# Mutating a nanobody against a 2-oxoacid:acceptor oxidoreductase

The target, 2-oxoacid:acceptor oxidoreductase from Syntrophomonadaceae (possibly one domain of it): MARGVVTFSSDRCKACGLCILFCPKQIMGFDKTSINILGYHPVSLVKPEDCNGCGICAVMCPDLVIEVGRE

The starting nanobody, numbered sequentially along the chain: QVQLQESGGGLVQPGGSLRLSCAASGSISSINLMGWYRQTPGNQRELVATIADNGTIAYADSLKGRFTISRENAENTVYLQMNSLKPEDTAIYYCKYQQLDSDYRLLAYWGQGTQVTVSS

Predicted structure:
């Protein structure tokens, strides 16, 4: 079974929340423990083992934060 | 603390149209996603359409453009225009409201559902 692998360019994230809202597995969230260079808590993958690699998050992101691949 | 008020369902002949509406009230977040799912007996709820606070839309692949989602942000109300209805569209249609609250929690609320019946 192929799993999704997600890479974040976290310093581009403006915390719009679109990727979190549209994720069909609901496995994304904001990293409250960090603040990026823009002053936001950037998006992270909370449950990476459940990612199926669909890429919806990357499509929805207006700030080009997210790349999705498969192993 | 979010309440959903659905309306617009009912009985319609094949080829007819219905417009569903769903108004969200209460502790509304500026980062939210609204939309509809539908369910037939013995099956999982399936996505119909969703629209985010900024107007970004997603549709189920199978709907072929017969359904159109829109929203009025001032009223936190979402609309589903259903045209060219077929008997296979018969289902309970549920409004879903999803938001990120001030603590960045992802919260989801469902309506009670409205029956859409397309009789042959």
């Amino acid at each position: 079974m192929a799993r999704g692998v997600v890479t974040f360019s976290s310093d581009r994230c403006k915390a719009c929340g679109l990727c979190i809202l549209f994720c069909p597995k609901q496995i994304m969230g904001f990293d409250k423990t960090s603040i990026n260079i823009l002053g936001y808590h950037p998006v992270s993958l909370v449950k990476p083992e459940d990612c199926n690699g669909c890429g919806i998050c990357a499509v929805m992101c207006p700030d080009l934060v997210i790349e999705v691949g498969r192993e | 603390q979010v309440q959903l008020q659905e309306s617009g369902g009912g009985l319609v002949q094949p080829g007819g149209s219905l417009r569903l509406s769903c108004a969200a009230s209460g502790s509304i977040s500026s980062i939210n996603l609204m939309g509809w799912y539908r369910q037939t007996p013995g099956n999982q709820r399936e996505l119909v359409a969703t629209i985010a606070d900024n107007g970004t839309i997603a549709y189920a692949d199978s709907l072929k453009g017969r359904f159109t989602i829109s929203r009025e942000n001032a009223e936190n109300t979402v609309y589903l225009q259903m045209n060219s209805l077929k008997p296979e569209d018969t289902a309970i249609y549920y409004c879903k409201y999803q938001q990120l609250d001030s603590d960045y929690r992802l919260l989801a609320y469902w309506g009670q559902g409205t029956q859409v019946t397309v009789s042959s």

All structures and changes in binding described here were predicted by computation, and none was measured.

## Variant 1

Once asparagine 32 was mutated to phenylalanine, threonine 56 to tryptophan and leucine 100 to threonine, the binder was predicted to grip the target more loosely than the starting design. Its Leu100, in CDR3, had rested against target Gly17, Ile20 and Phe30, and its Thr56, in CDR2, against Phe22 and Met60. The variant could not be placed reliably. Smaller, polar threonine may have covered leucine's hydrophobic patch poorly, though either new ring could also have interfered.

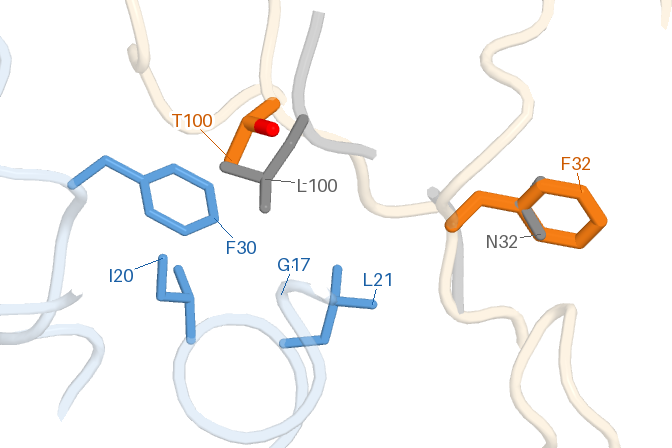
Leucine 100 to threonine and asparagine 32 to phenylalanine, overlaid on the earlier pose near target Gly17, Ile20, Leu21 and Phe30, with old side chains gray, new ones orange and target residues blue. Each close-up shows one of several predicted models, with close polar atoms joined by dashes; the text follows the consensus of the predictions, so the two can differ.

## Variant 2

After alanine 58 was changed to threonine and glutamine 98 to leucine, the predicted affinity was lower. Binder Ala58 had touched target Phe22, and Gln98 had hydrogen-bonded to the backbone of target Leu21. Leucine's side chain cannot make that bond, but with no trustworthy model of the new complex, the cause stayed open.

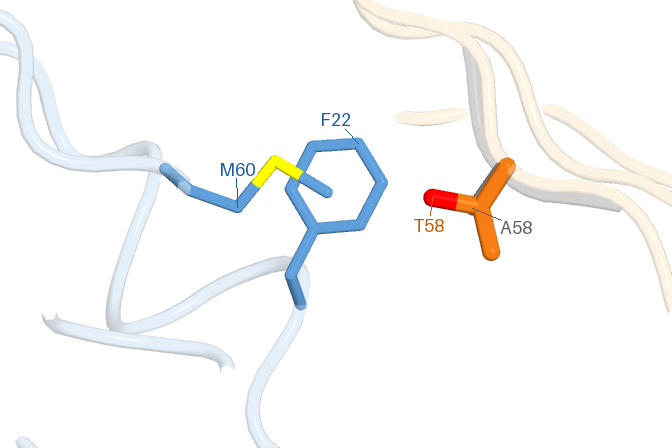
Alanine 58 to threonine, overlaid on the earlier pose beside target Phe22 and Met60.

## Variant 3

Two mutations were made, isoleucine 31 to glutamate and threonine 50 to isoleucine, and the predicted outcome for binding was a decline. Binder Ile31, in CDR1, had lain against target Cys16 and Leu21, while Thr50 only grazed Phe22. No dependable pose emerged. A carboxylate may have been uncomfortable beside those nonpolar residues.

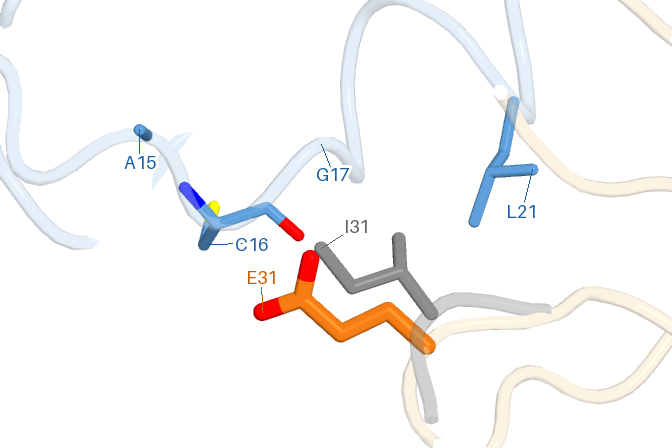
Isoleucine 31 to glutamate, overlaid on the earlier pose near target Ala15, Cys16, Gly17 and Leu21.

## Variant 4

The variant with isoleucine 31 to arginine and tyrosine 104 to aspartate looked, in prediction, like a better binder than the starting design. Binder Tyr104 had leaned on target Phe30, Lys32 and His41. Aspartate gave up His41 but formed a salt bridge with Lys32, a plausible source of the gain. Arg31 touched the target only lightly. Elsewhere, binder Leu100 reached target Leu21, and Asp103 lost its backbone hydrogen bond to Lys32. Both mutations were carried forward.

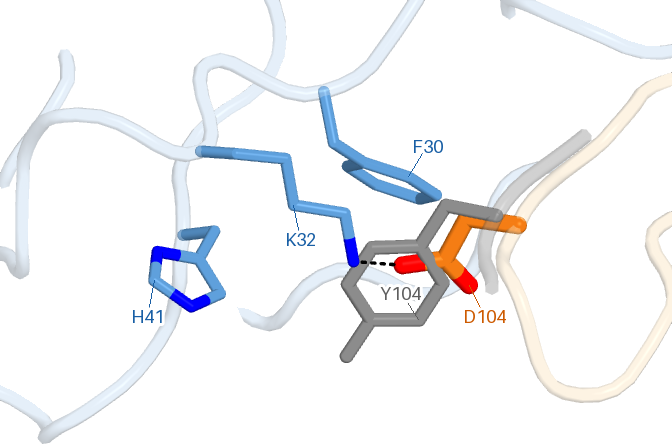
Tyrosine 104 to aspartate, with target Phe30, Lys32 and His41.

## Variant 5

With leucine 33 changed to phenylalanine and leucine 100 to tyrosine, the binder was expected to hold the target far more loosely than the best design so far. Its Leu33 had contacted target Leu21 and Phe22, and its Leu100 Gly17, Ile20 and Leu21. The variant found no convincing position, perhaps because two rigid rings crowded the area around target Leu21.

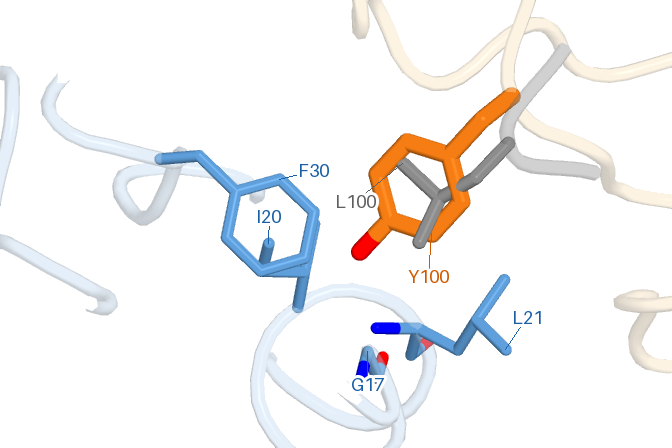
Leucine 100 to tyrosine, overlaid on the earlier pose among target Gly17, Ile20, Leu21 and Phe30.

## Variant 6

After arginine 31 was returned to isoleucine, with leucine 33 to phenylalanine and leucine 100 to isoleucine, the computed affinity was much lower. Binder Ile31 had been tolerated at the start, so suspicion fell on the two leucines flanking target Leu21. Isoleucine is as hydrophobic as leucine but branches nearer the backbone, so shape may have mattered at position 100. No reliable pose was available to check this.

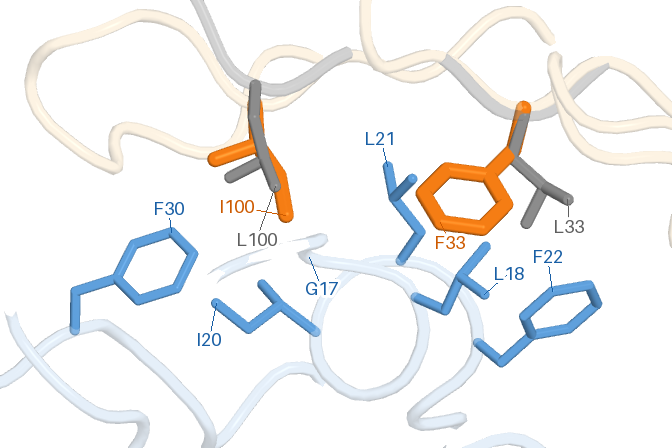
Leucine 100 to isoleucine and leucine 33 to phenylalanine, overlaid on the earlier pose near target Gly17, Ile20, Leu21 and Phe22.

## Variant 7

The binder received leucine 33 to tyrosine and leucine 100 to glutamate, and the modelled result was a steep decline in binding. Its placement became uncertain. Glutamate would have brought a charge against target Gly17, Ile20 and Leu21, where leucine had sat, and shedding water there without an oppositely charged partner would probably be costly.

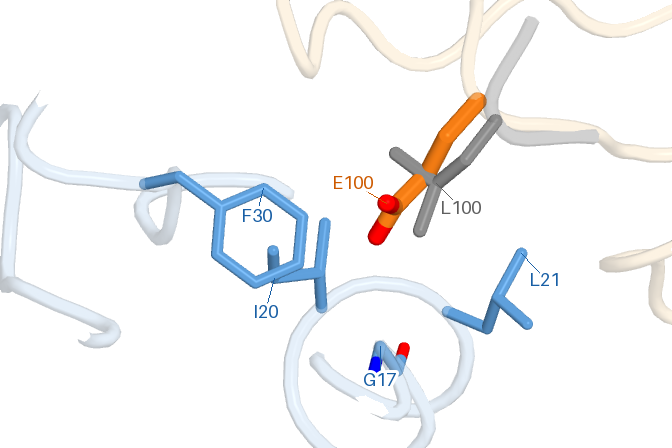
Leucine 100 to glutamate, overlaid on the earlier pose among target Gly17, Ile20, Leu21 and Phe30.

## Variant 8

Carrying leucine 33 to tyrosine and glutamine 98 to aspartate, this variant was predicted to be neither better nor worse than the best design so far, and was not kept. The pose shifted. Binder Tyr33 hydrogen-bonded to the backbone of target Gly17, and both it and Asp98 met Leu21. Binder Leu47 and Thr50 took up contact with target Phe22 as Ala52 and Thr56 let go, so gains and losses may have cancelled. Since Tyr33 was tolerated here, Glu100 seemed the likelier problem in variant 7.

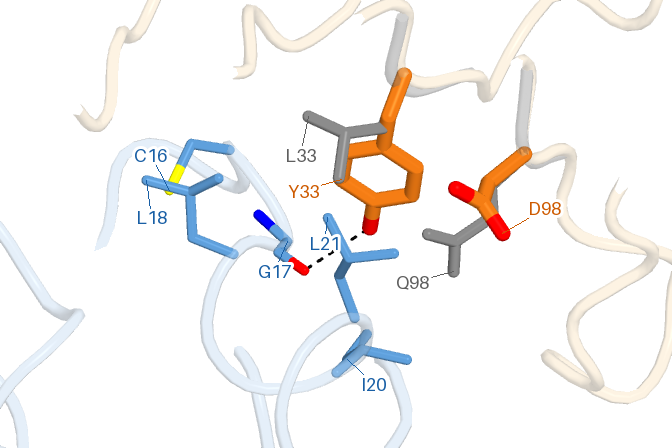
Leucine 33 to tyrosine and glutamine 98 to aspartate, with the old binder overlaid on the new pose near target Gly17, Ile20 and Leu21.

## Variant 9

Once asparagine 32 became tyrosine and alanine 52 became glycine, the predicted grip was looser than that of the best design so far. Binder position 32 merely brushed target Leu21, before and after. Removing the methyl group at position 52 left little contact with target Phe22, and binder Thr56 also slipped off that ring. Thinner cover over Phe22 probably explained the decline.

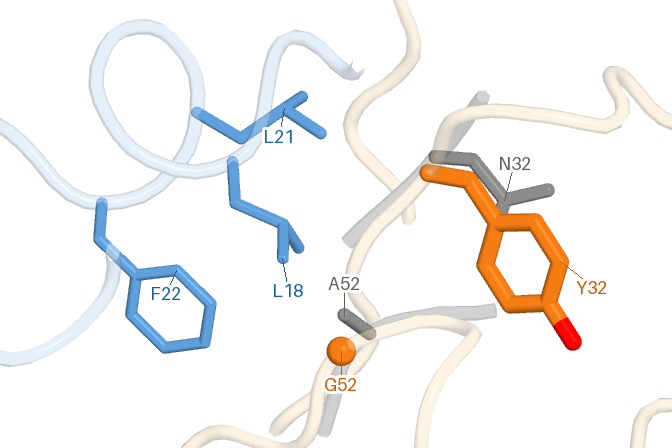
Alanine 52 to glycine and asparagine 32 to tyrosine, with target Leu18, Leu21 and Phe22.

## Variant 10

After asparagine 32 to aspartate and aspartate 103 to phenylalanine, the predicted affinity was about the same, and neither mutation was retained. Binder position 32 still skimmed target Leu21, and position 103 still skimmed target Lys32. Both side chains apparently lay too far out for their chemistry to matter much.

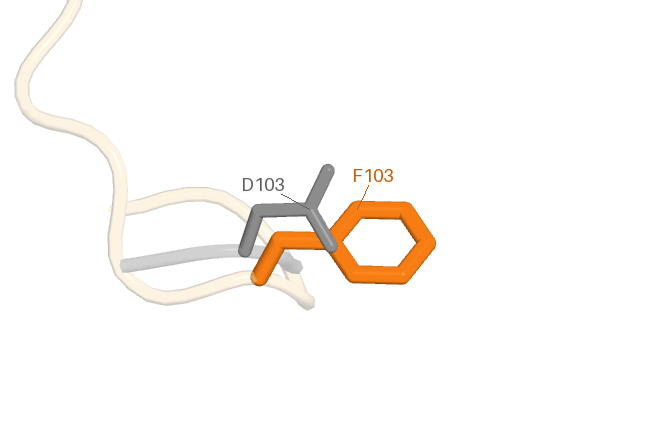
Aspartate 103 to phenylalanine, with no target residue close enough to be drawn.

## Variant 11

The mutations were asparagine 32 to glycine, leucine 100 to methionine and aspartate 104 to threonine, and the computed outcome was a large decline in binding. No credible complex resulted. Neutral threonine could not keep the salt bridge to target Lys32, and flexible methionine may have fitted against Gly17, Ile20 and Leu21 less snugly than leucine. These effects could not be separated.

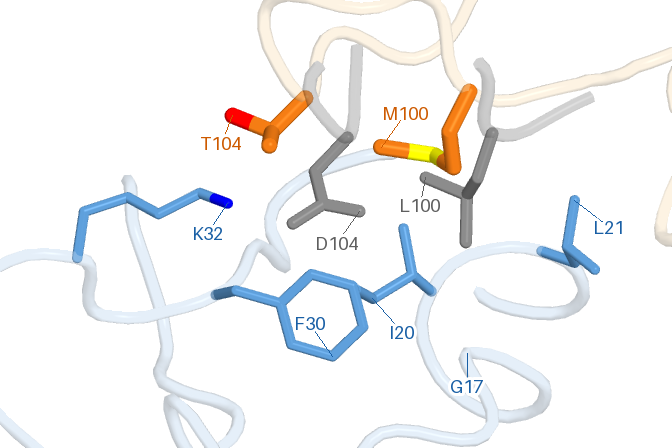
Leucine 100 to methionine and aspartate 104 to threonine, overlaid on the earlier pose near target Ile20, Leu21, Phe30 and Lys32.

## Variant 12

With isoleucine 57 to tyrosine and leucine 100 to valine, the variant looked in modelling like a far worse binder than the best design so far. Its pose was unresolved. Binder Ile57 had only grazed target Met60, so the more central position 100 was the stronger suspect. Valine, a carbon shorter, may have fallen short of the target surface.

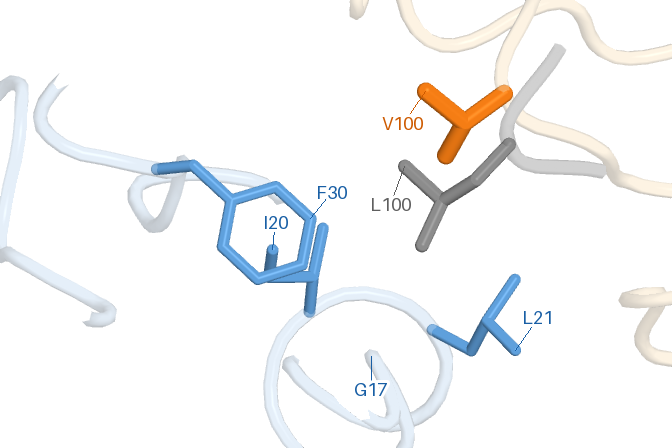
Leucine 100 to valine, overlaid on the earlier pose among target Gly17, Ile20, Leu21 and Phe30.

## Variant 13

Once threonine 56 was mutated to tyrosine and alanine 58 to tryptophan, the binder was predicted to grip more tightly than the best design so far. Its Tyr56 kept target Phe22 and Met60 and added Leu18. Its Trp58 kept Phe22 and extended to target Ile56 and Met60. The broad rings probably buried hydrophobic helix surface that the small side chains had left exposed. Both were kept.

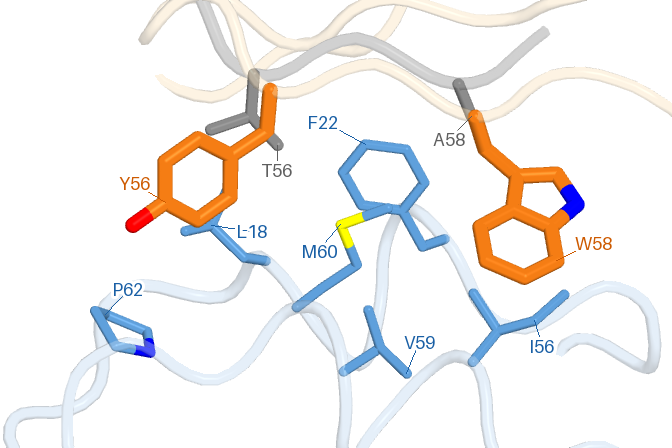
Threonine 56 to tyrosine and alanine 58 to tryptophan, with target Leu18, Phe22, Ile56, Val59 and Met60.

## Variant 14

After leucine 33 to isoleucine and tryptophan 58 to arginine, the expected affinity was far lower. The binder could no longer be positioned with confidence. Arginine would have replaced the ring covering target Phe22, Ile56 and Met60 with a flexible, charged chain, probably a poor match. Binder Ile33, next to target Leu21 and Phe22, may also have contributed.

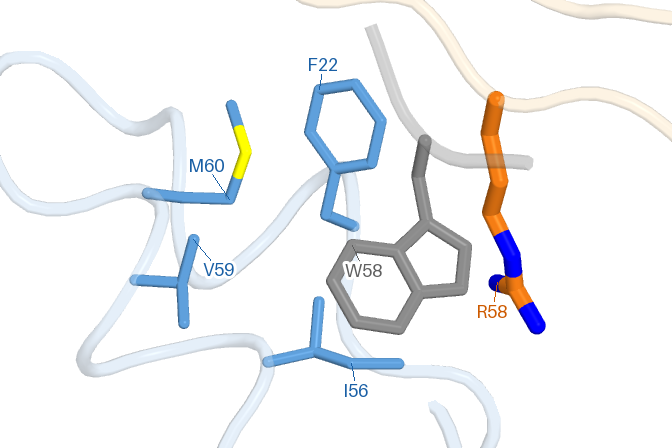
Tryptophan 58 to arginine, with target Phe22, Ile56, Val59 and Met60.

## Variant 15

Tyrosine 56 was changed to histidine and isoleucine 57 to threonine, and the predicted effect on binding was a decline. Binder His56 lost target Leu18 and kept only faint contact with Phe22 and Met60, whereas position 57 stayed marginal. The smaller, more polar ring seemed unable to span the surface that tyrosine had covered.

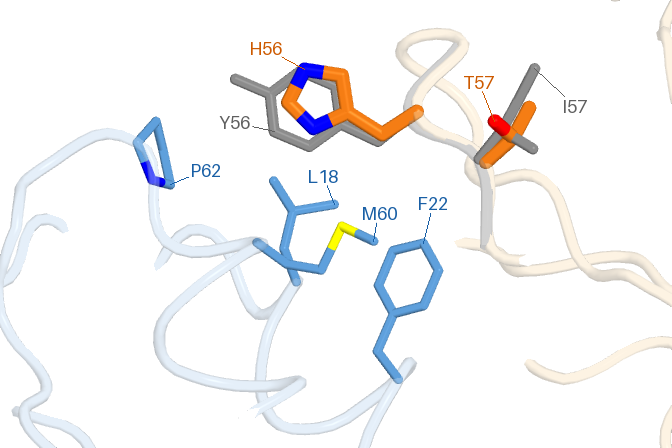
Tyrosine 56 to histidine and isoleucine 57 to threonine, with target Leu18, Phe22, Met60 and Pro62.

## Variant 16

The variant combining leucine 33 to phenylalanine with aspartate 53 to glycine was modelled as a much poorer binder than the best design so far. It gave no reliable pose. Binder Asp53 had made no lasting target contact, though glycine could have loosened CDR2. Phe33 may have crowded target Leu21 and Phe22, which would fit the shift in pose seen with Tyr33 in variant 8.

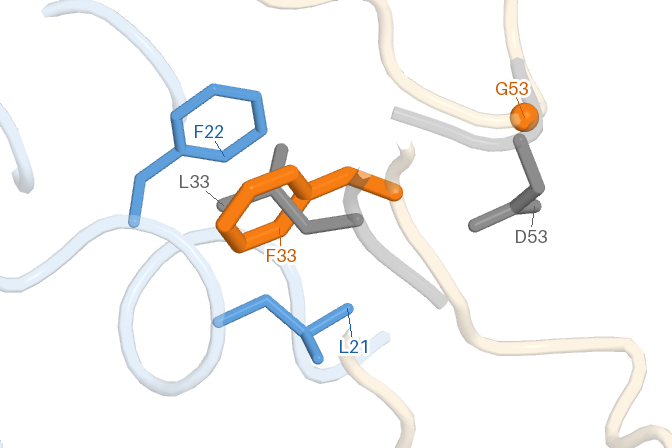
Leucine 33 to phenylalanine and aspartate 53 to glycine, with target Leu21 and Phe22.

## Variant 17

With threonine 50 to glycine, tryptophan 58 to serine and leucine 100 to asparagine, the predicted grip was far looser than that of the best design so far. Small polar groups replaced the hydrophobic side chains facing target Phe22, Ile56 and Met60 on one side and Gly17, Ile20 and Leu21 on the other. Weakening both patches probably explained why no clear pose was found.

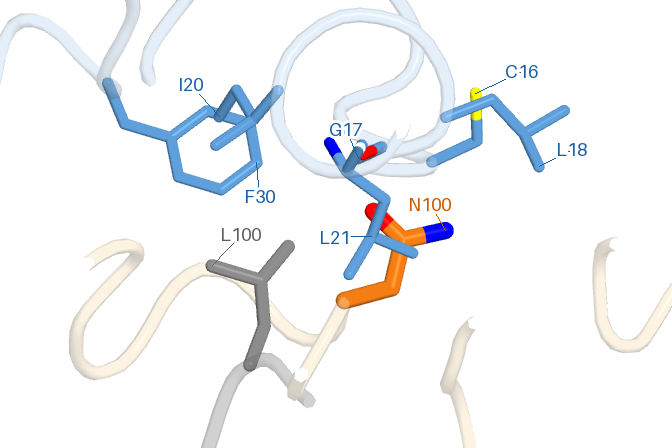
Leucine 100 to asparagine, overlaid on the earlier pose near target Gly17, Ile20, Leu21 and Phe30.

## Variant 18

After alanine 52 to tyrosine, asparagine 54 to glutamate and glutamine 98 to methionine, the predicted affinity was higher. Binder Tyr52 spread beyond target Phe22 to Leu18 and Leu21, while position 54 lost its contact with Leu18. Met98 settled against target Leu21 and Gln26, which glutamine had by then only brushed. Binder Thr50 also closed on Phe22, Trp58 reached Val59, and Lys96 hydrogen-bonded to Gln26. Fuller hydrophobic coverage was a likely explanation, and all three mutations were carried forward.

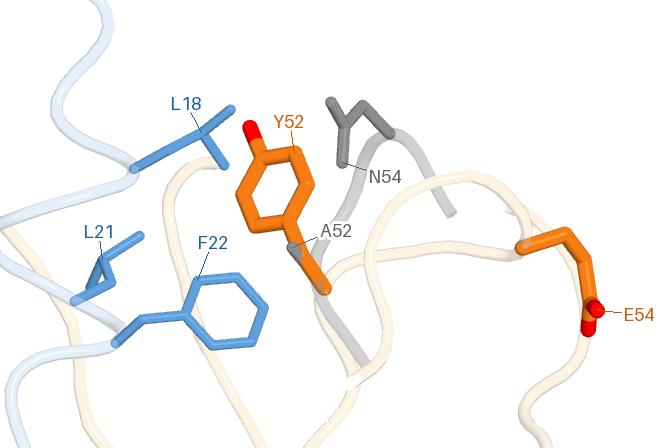
Alanine 52 to tyrosine and asparagine 54 to glutamate, with target Leu18, Leu21 and Phe22.

## Variant 19

The binder received leucine 33 to alanine, glycine 55 to histidine and aspartate 103 to glutamate, and the computed outcome for binding was an improvement. Its Ala33 withdrew from target Phe22 and scarcely reached Leu21, and His55 made no persistent contact. Glu103 formed a backbone hydrogen bond to target Lys32. Binder Leu100 exchanged Ile20 for Phe30, Met98 left Gln26, and Asp104 lost its salt bridge. These contacts did not clearly explain the gain, although alanine may have made room beside binder Tyr52. All three mutations were kept.

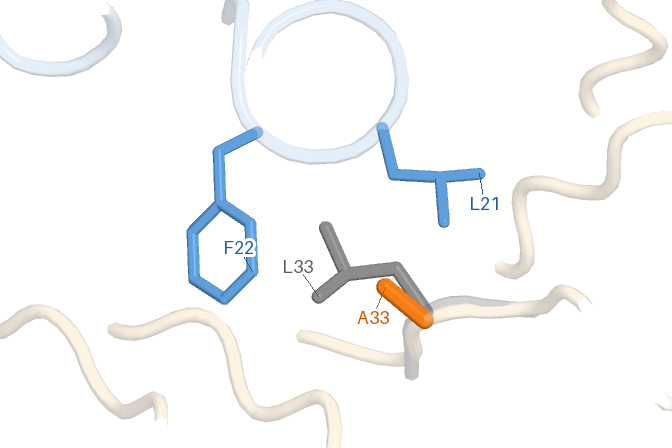
Leucine 33 to alanine, with target Leu21 and Phe22.

## The final design

Variant 19 was the best overall, with a confidently modelled interface and far better predicted binding than the starting design.

Its sequence: QVQLQESGGGLVQPGGSLRLSCAASGSISSRNAMGWYRQTPGNQRELVATIYDEHYIWYADSLKGRFTISRENAENTVYLQMNSLKPEDTAIYYCKYMQLDSEDRLLAYWGQGTQVTVSS

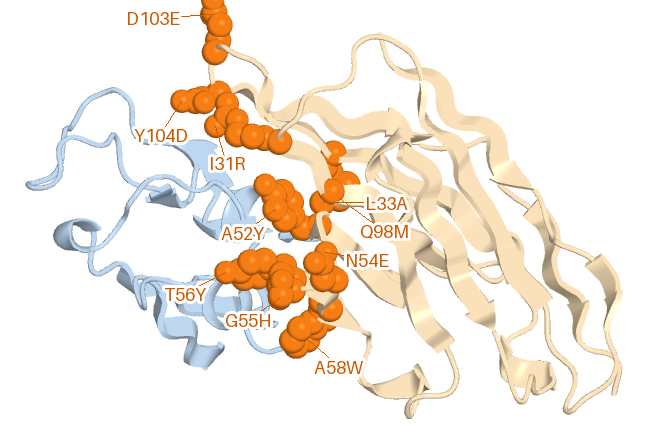
The final complex, with the target pale blue, the binder pale orange and side chains that differ from the start as orange spheres.

## What this target wants from a binder

The predictions favored broad aromatic side chains in CDR2. Binder Tyr52, Tyr56 and Trp58, helped by Thr50, surrounded target Phe22 and together covered Leu18, Leu21, Ile56, Val59 and Met60. Variants that made these positions smaller or charged fared worse.

In CDR3, they favored leucine at position 100, against target Gly17, Leu21 and Phe30. Every variant replacing it lost predicted affinity, although each carried other mutations too. Binder Leu106 added hydrophobic contact with target Ile20 and Gln26. At the edges, binder Lys96 hydrogen-bonded to Gln26, Glu103 made a backbone hydrogen bond to Lys32, and Asp104 lay against Phe30, its salt bridge apparently dispensable.

The predictions argued against charged or small polar groups on the central hydrophobic surface, and against rings at binder position 33, which never accompanied a gain and where alanine sufficed in the final design.